User: The target is a bacterial DUF3761 domain-containing protein: MSVAAQTPAAQPVAKQGACPSGYHSSGNYCTPSSANARFALPHVGSCPSGYHTSGAYCLASSGGAKAAIVKSGSCPSGYHTSGAYCLRN

The starting nanobody, numbered sequentially along its chain, is: EVQLQASGGGLVQAGGSLRLSCAASRSLFSLPTMGWYRQAPGKQRELVASIMSDGTTIYPDSVKGRFAISRDNAENTVYLQMNSLKPEDTAVYYCNTLDRRYLQFWGQGTQVTVSS

All structures and outcomes here are computed predictions, not measurements.

The binder's Met52, in CDR2, rests against target Pro12 and Tyr29. Would M52L be expected to loosen its grip?

Expert: Yes, the predicted grip loosens, so the starting design remains the incumbent. Leu52 keeps target Tyr29 but loses Pro12, perhaps because a branched side chain lacks methionine's flexible reach.

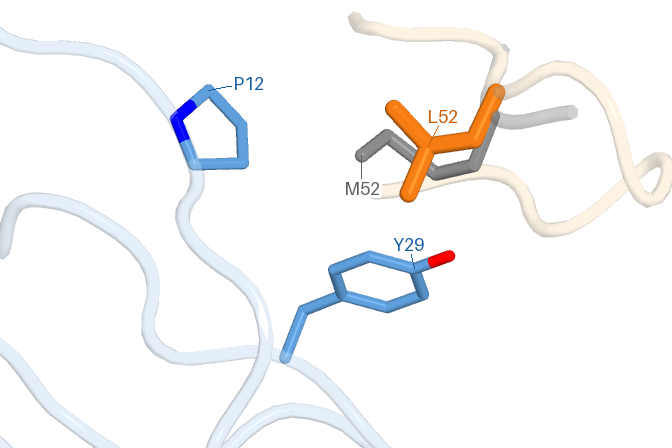
M52L beside target Pro12 and Tyr29, with the old side chain gray, the new one orange and target residues blue. Dashes in these pictures mark polar contacts in a single prediction; a bond that most other predictions lack is treated as absent in the text.

User: In CDR3, Tyr102 lies against target Val13, Leu41 and Pro42. Give me a call on Y102P: keep, cut, or indifferent?

Expert: Cut; predicted binding worsens sharply. No reliable pose emerges. Proline removes the aromatic ring from a hydrophobic patch and may also distort the loop.

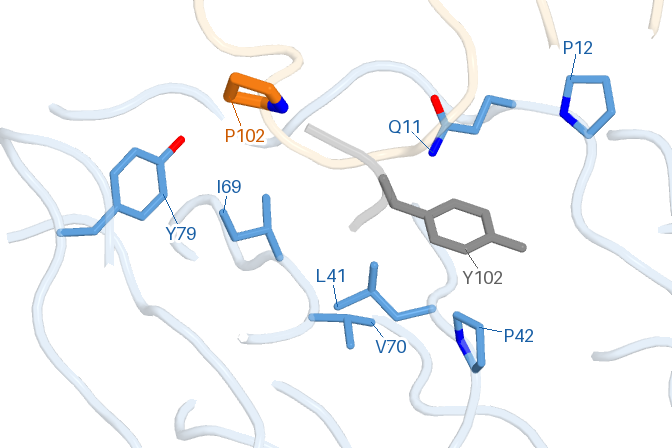
Y102P laid onto the earlier design's pose, near target Gln11, Leu41, Pro42 and Ile69.

User: What does M52I, replacing the methionine that spans target Pro12 and Tyr29, do to the modelled strength of the complex?

Expert: It weakens the modelled complex, so Met52 stays. Like leucine, isoleucine retains only target Tyr29, again suggesting that reach matters.

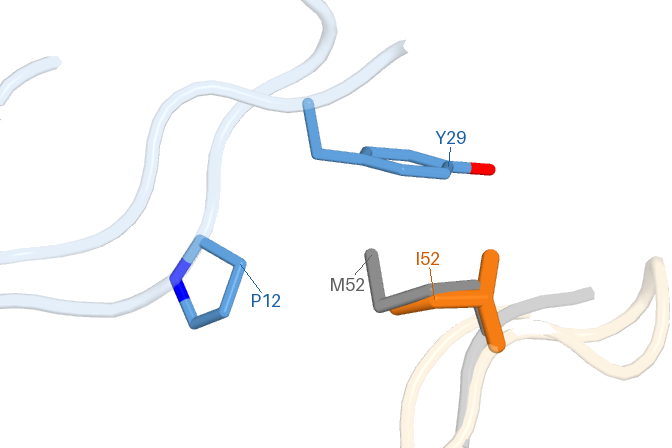
M52I with target Pro12 and Tyr29.

User: In CDR2, Ser50 grazes target Pro12, and Ile58 meets target Pro12, Tyr29 and Thr31. CDR3's Gln104 hydrogen-bonds to the target's Gln11 and Ala9 backbone. Is the S50Y, I58V, Q104M mutant a poorer predicted binder than the incumbent?

Expert: Yes, it is predicted to be far poorer and is dropped. Its placement is uncertain. Methionine cannot reproduce glutamine's hydrogen bonds and tyrosine may crowd the interface, but their effects cannot be separated.

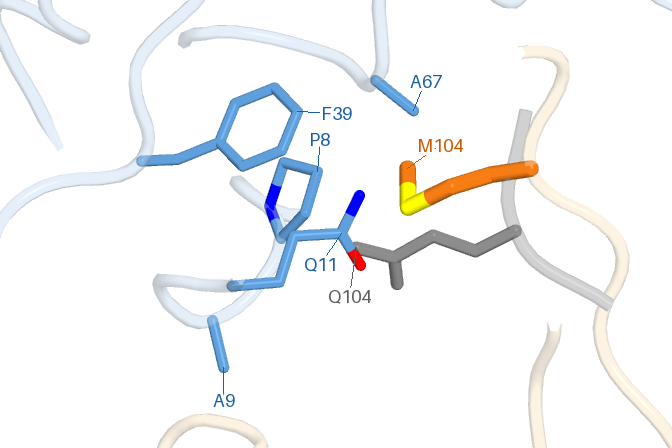
Q104M with target Pro8, Ala9, Gln11 and Phe39.

User: CDR3's Leu103 touches target Ile69. How does L103M compare with the incumbent in predicted affinity?

Expert: It outperforms the incumbent in the prediction and replaces it. Met103 keeps target Ile69 and adds Pro76 and Tyr79. The longer, flexible side chain probably covers more of this nonpolar surface.

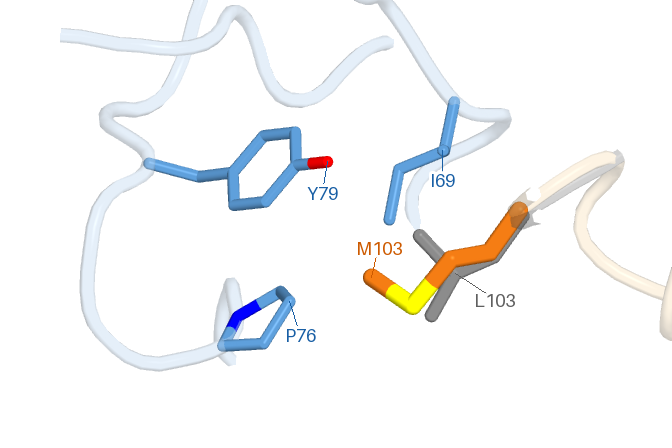
L103M with target Ile69, Pro76 and Tyr79.

User: Met52 spans target Pro12 and Tyr29, and CDR2's Asp54 hydrogen-bonds to that tyrosine. CDR3's Arg101 contacts target Ile69 and Ser72 and pairs backbones with Val70. Would M52F, D54E and R101D together loosen the modelled grip?

Expert: Yes, the modelled grip loosens greatly, and the incumbent stays. Phe52 keeps both partners, Glu54 keeps the hydrogen bond, and binder Leu47 gains target Pro32. Asp101 retains the backbone pairing and hydrogen-bonds to target Ser72. Packing is lost at binder positions 54 and 101, which may contribute, though no substitution is isolated.

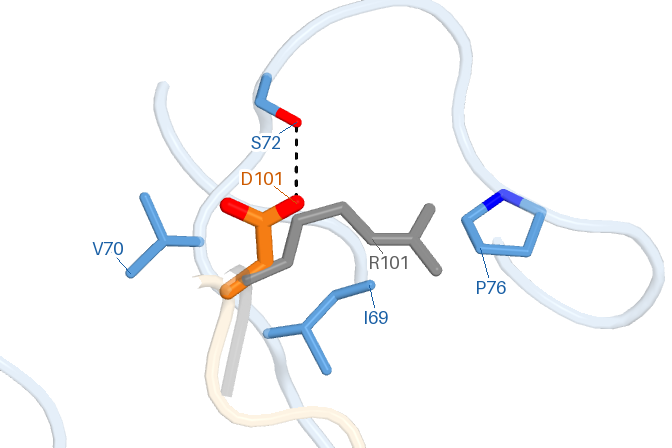
R101D with target Ile69, Val70, Ser72 and Pro76.

User: Ile58 sits against target Pro12, Tyr29 and Thr31. What is the call on I58A: keep, cut, or indifferent?

Expert: Keep; predicted binding improves, and the incumbent now carries I58A and L103M. Ala58 touches only target Thr31, and the pose shifts. Binder Leu47, Thr56 and Tyr102 gain target Pro32, Ser26 and Gln11, respectively, while Asp54 loses its hydrogen bond to target Tyr29 and Gln104 its contact with target Pro8. The smaller side chain may let neighbouring surfaces settle together.

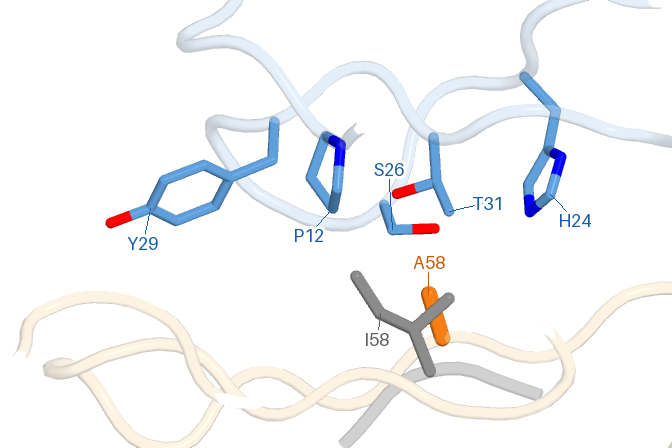
I58A with target Pro12, Ser26, Tyr29 and Thr31.

User: CDR2's Thr56 meets target Ser26 and Tyr29, Arg101 lies along target Ile69, Val70 and Ser72, and Gln104 bonds to target Ala9 and Gln11. What do T56H, R101D and Q104I do to the complex's computed strength?

Expert: They weaken it severely in the prediction and are discarded. With no dependable pose, the cause is unclear, although isoleucine cannot supply glutamine's side-chain hydrogen bonds.

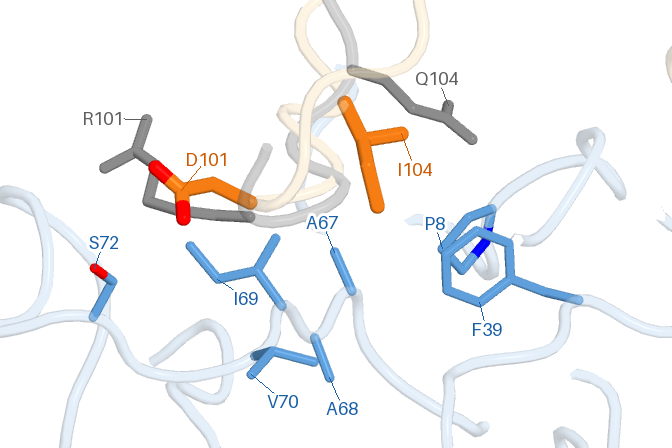
Q104I and R101D with target Pro8, Phe39, Ile69, Val70 and Ser72.

User: Met103 reaches target Ile69, Pro76 and Tyr79. Is the M103V mutant expected to bind more poorly than the incumbent?

Expert: Yes, it is a much poorer predicted binder, so Met103 stays. Valine reaches only target Ile69. Binder Arg101 also loses that residue, and Gln104 loses its bond to the target's Ala9 backbone. A short, branched side chain seems to leave the patch underfilled and unsettle its neighbours.

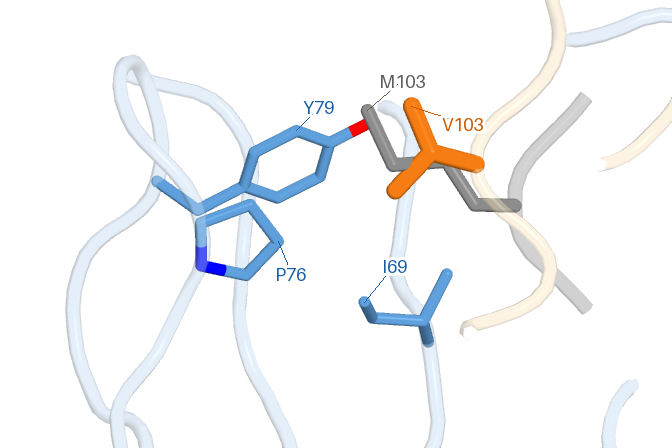
M103V with target Ile69, Pro76 and Tyr79.

User: Met52 still bridges target Pro12 and Tyr29. How does M52I compare in predicted affinity when made on the present incumbent?

Expert: Its predicted affinity falls short, and it is set aside. Target Pro12 again loses this contact. Binder Thr57 gains a backbone hydrogen bond to target Ser26, but Thr56 parts from target Ser26 and Tyr29. The new bond apparently does not repay the lost packing.

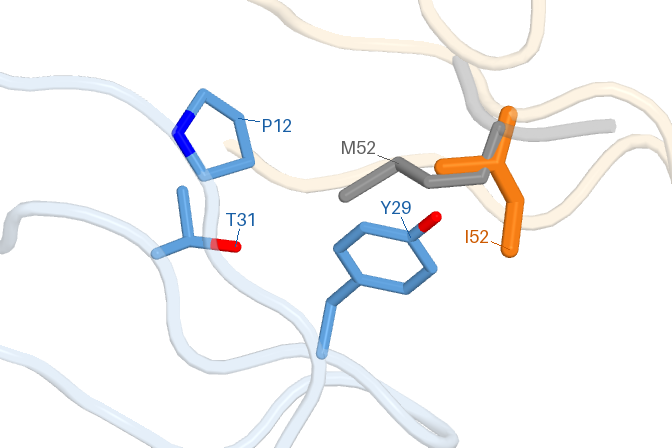
M52I with target Pro12, Tyr29 and Thr31.

User: Ser50 skims target Pro12 and Thr31, and Asp54 skims target Asn28 and Tyr29. Tyr102 contacts target Gln11, Val13, Leu41 and Pro42 and hydrogen-bonds to the target's Ala14 backbone. Would S50N, D54S and Y102S cost any predicted grip?

Expert: Yes, the predicted grip loosens drastically, and none is kept. No trustworthy pose results. Losing the well-connected tyrosine is a plausible cause, though the other substitutions may contribute.

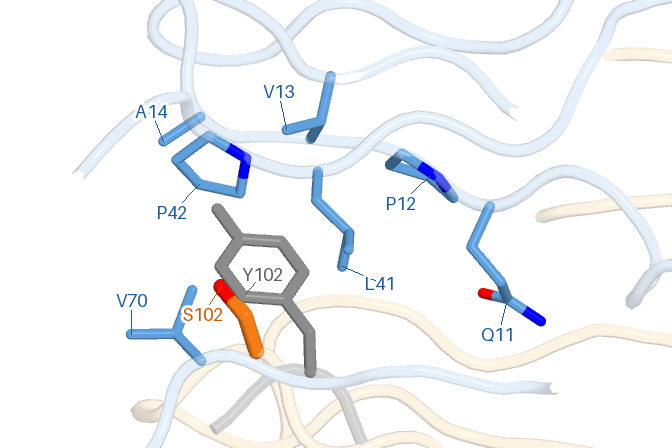
Y102S with target Gln11, Val13, Ala14, Leu41 and Pro42.

User: Asp54 brushes target Asn28 and Tyr29, Tyr102 occupies the patch around target Leu41, and Met103 covers target Ile69, Pro76 and Tyr79. Give me a call on D54T, Y102G and M103Y together.

Expert: Cut; computed binding is far worse. The mutant cannot be placed with confidence. Glycine removes the ring and may slacken CDR3, while tyrosine may be too bulky and rigid at 103, but neither can be singled out.

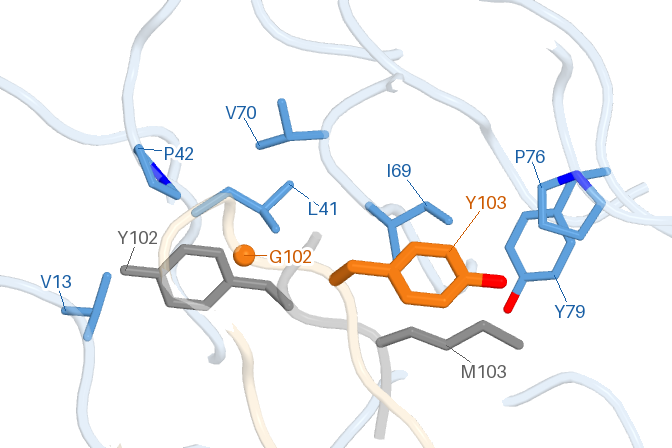
Y102G and M103Y with target Leu41, Pro42, Ile69, Pro76 and Tyr79.

User: What does Y102R alone do to the complex's predicted strength, given the tyrosine's contacts with target Gln11, Val13, Ala14, Leu41 and Pro42?

Expert: It greatly weakens the predicted complex, so Tyr102 stays. There is no convincing pose to inspect. Arginine is large and can donate hydrogen bonds, but its charged, flexible chain probably suits this largely nonpolar patch less than a ring does.

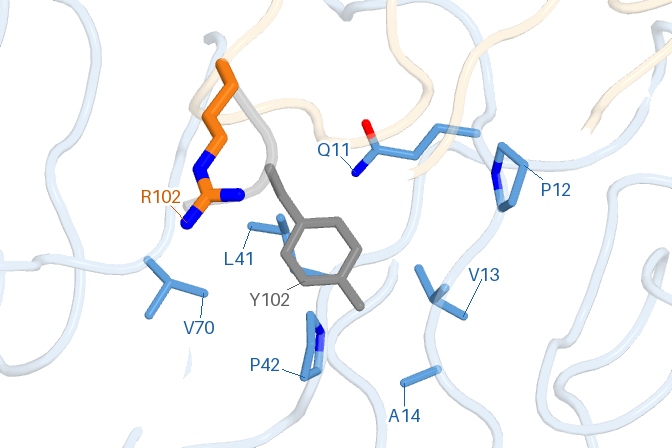
Y102R laid onto the earlier design's pose, near target Val13, Ala14, Leu41 and Pro42.

User: The binder's Pro32, in CDR1, has no steady target contact. Met52 touches target Pro12 and Tyr29, and Ala58 touches target Thr31. Is the P32L, M52F, A58I mutant a poorer modelled binder?

Expert: Yes, far poorer as modelled, so the incumbent holds. Leu32 makes no lasting contact, Phe52 keeps both partners, and Ile58 meets target Ser26, Tyr29 and Thr31. However, the pose shifts, and framework residues Tyr37, Glu46 and Leu47 lose their packing against target Ala9, Ala35 and Pro32, respectively. Extra bulk in CDR2 may push the framework away, consistent with I58A, though the CDR1 change could also matter.

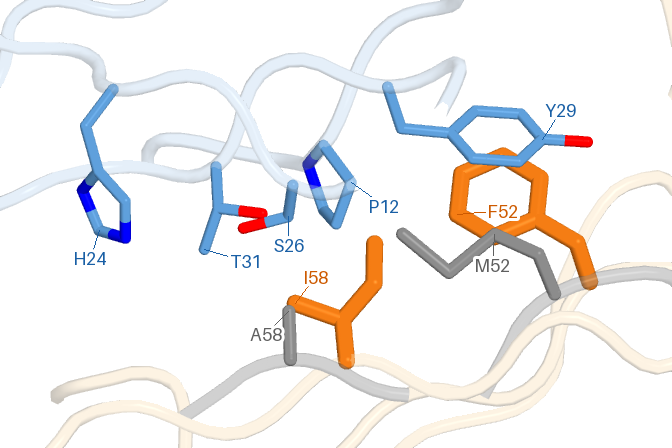
A58I and M52F with target Pro12, Ser26, Tyr29 and Thr31.

User: CDR1's Leu31 and Met34 lack consistent target contacts, while CDR3's Leu98 touches target Gln11. How does the L31F, M34N, L98I mutant compare with the incumbent in expected affinity?

Expert: It is predicted to outperform the incumbent, and all three substitutions are carried forward. Ile98 still touches target Gln11, and neither Phe31 nor Asn34 engages the target steadily. The contacts do not explain the gain or show which substitution supplies it.

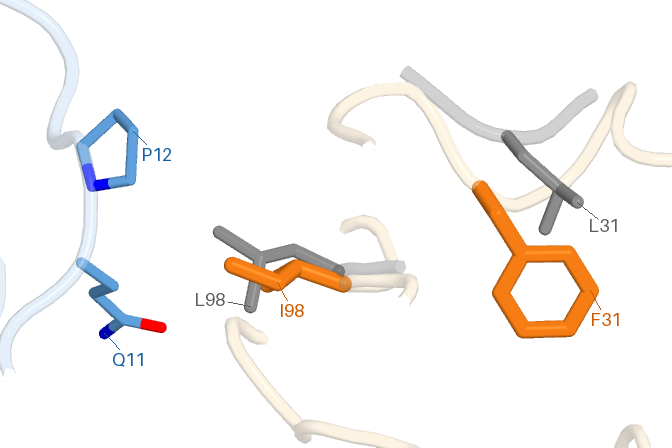
L98I and L31F with target Gln11 and Pro12.

User: Met52 rests on target Pro12 and Tyr29, Tyr102 fills the patch around target Leu41, and Gln104 bonds to target Ala9 and Gln11. Would M52F, Y102L and Q104F loosen the computed grip?

Expert: Yes, the computed grip loosens a great deal, and the mutant is dropped. Its pose is unresolved. Leucine and phenylalanine offer no side-chain hydrogen bonds at 102 and 104, a possible cause that cannot be separated from M52F.

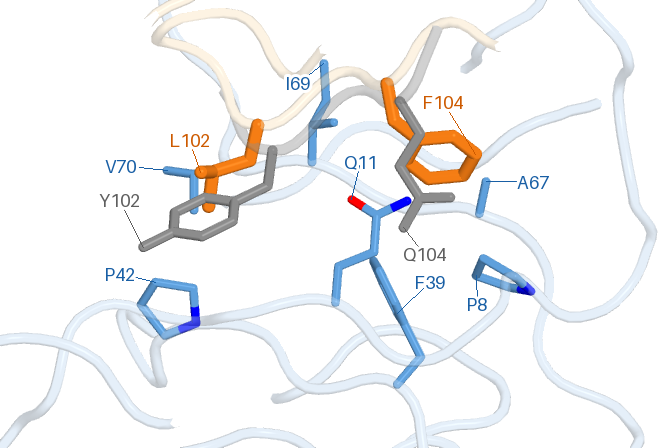
Y102L and Q104F with target Gln11, Phe39, Pro42 and Ile69.

User: Tyr102 still bonds to target Ala14 and nestles among target Gln11, Val13, Leu41 and Pro42. For Y102A alone: keep, cut, or indifferent?

Expert: Cut; predicted binding falls steeply. Ala102 only grazes target Gln11, Leu41 and Ile69, and the hydrogen bond disappears. A methyl group seems unable to replace either the ring's packing or the hydroxyl's polarity.

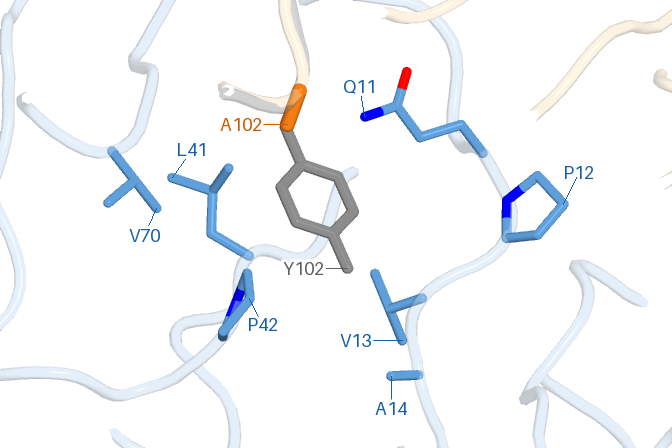
Y102A with target Gln11, Val13, Ala14, Leu41 and Pro42.

User: CDR2's Thr57 makes glancing contact with target Ser26. What does T57V do to the modelled strength of the complex?

Expert: Nothing notable is predicted, and the incumbent keeps Thr57. Valine touches target Ser26 just as lightly, so a similarly shaped side chain probably changes little at this edge.

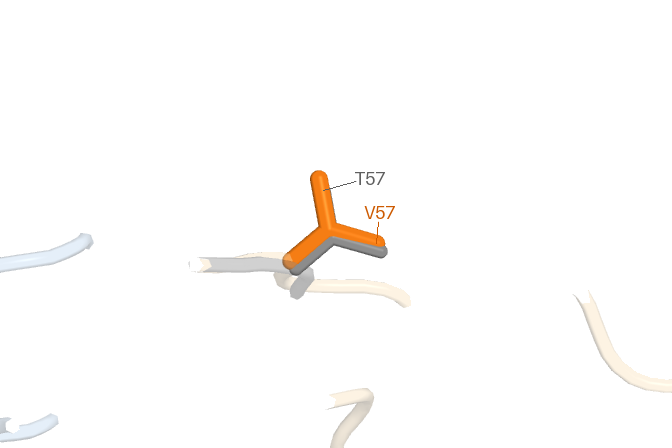
T57V, with no target residue close enough to be drawn.

User: CDR2's Tyr59 brushes target His24, Tyr102 holds target Ala14 and the Leu41 patch, and Gln104 bonds to target Ala9 and Gln11. Is the Y59N, Y102S, Q104H mutant a poorer predicted binder?

Expert: Yes, it is predicted to be much poorer and is not kept. Asn59 still brushes target His24, Ser102 merely skims target Gln11 and Ile69, and His104 bonds to target Gln11 but not Ala9. Binder Pro60 and Asp61 gain contacts with target Ser33, while Thr56 loses target Tyr29. The CDR3 losses probably outweigh these gains, though their individual shares are unknown.

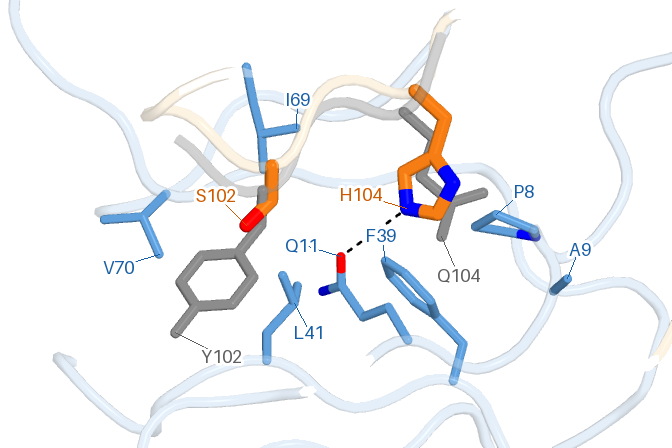
Y102S and Q104H with target Ala9, Gln11, Leu41 and Ile69.

User: Which design is best overall, and what does this target want from a binder?

Expert: The best carries L31F, M34N, I58A, L98I and L103M. It has a confidently modelled interface and is predicted to bind far better than the start: EVQLQASGGGLVQAGGSLRLSCAASRSLFSFPTNGWYRQAPGKQRELVASIMSDGTTAYPDSVKGRFAISRDNAENTVYLQMNSLKPEDTAVYYCNTIDRRYMQFWGQGTQVTVSS

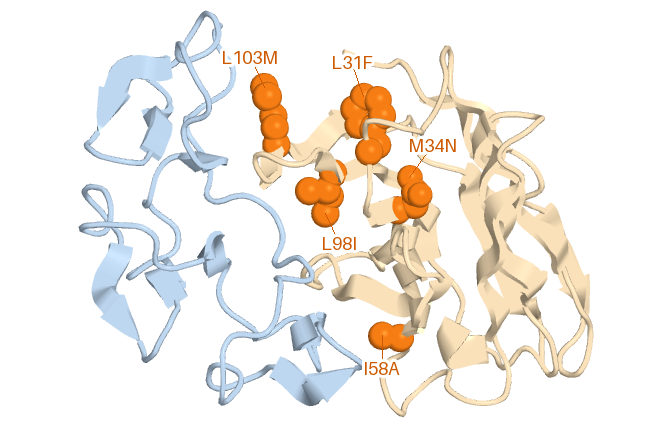
The final complex, with the target pale blue, the binder pale orange and side chains that differ from the start as orange spheres.

In CDR3, the predictions favor tyrosine at 102, covering target Val13, Leu41 and Pro42 and bonding to the target's Ala14 backbone. At 103 they favor long, flexible methionine, which spans target Ile69, Pro76 and Tyr79. On either side, Arg101 pairs backbones with target Val70, and polar Gln104 bonds to target Ala9 and Gln11. Both seem worth preserving, although they change only in combined mutants.

In CDR2, the predictions favor methionine at 52, bridging target Pro12 and Tyr29, and small alanine at 58, which may let the framework settle. Framework residues Tyr37, Glu46, Leu47 and Trp106 add contacts but are never varied. L31F, M34N and L98I are favored as a set, and position 57 tolerates valine.

The predictions argue against proline, arginine or alanine at 102, branched aliphatic side chains at 52 or 103, and restoring bulk at 58. More tentatively, they discourage aspartate at 101 and nonpolar replacements for Gln104.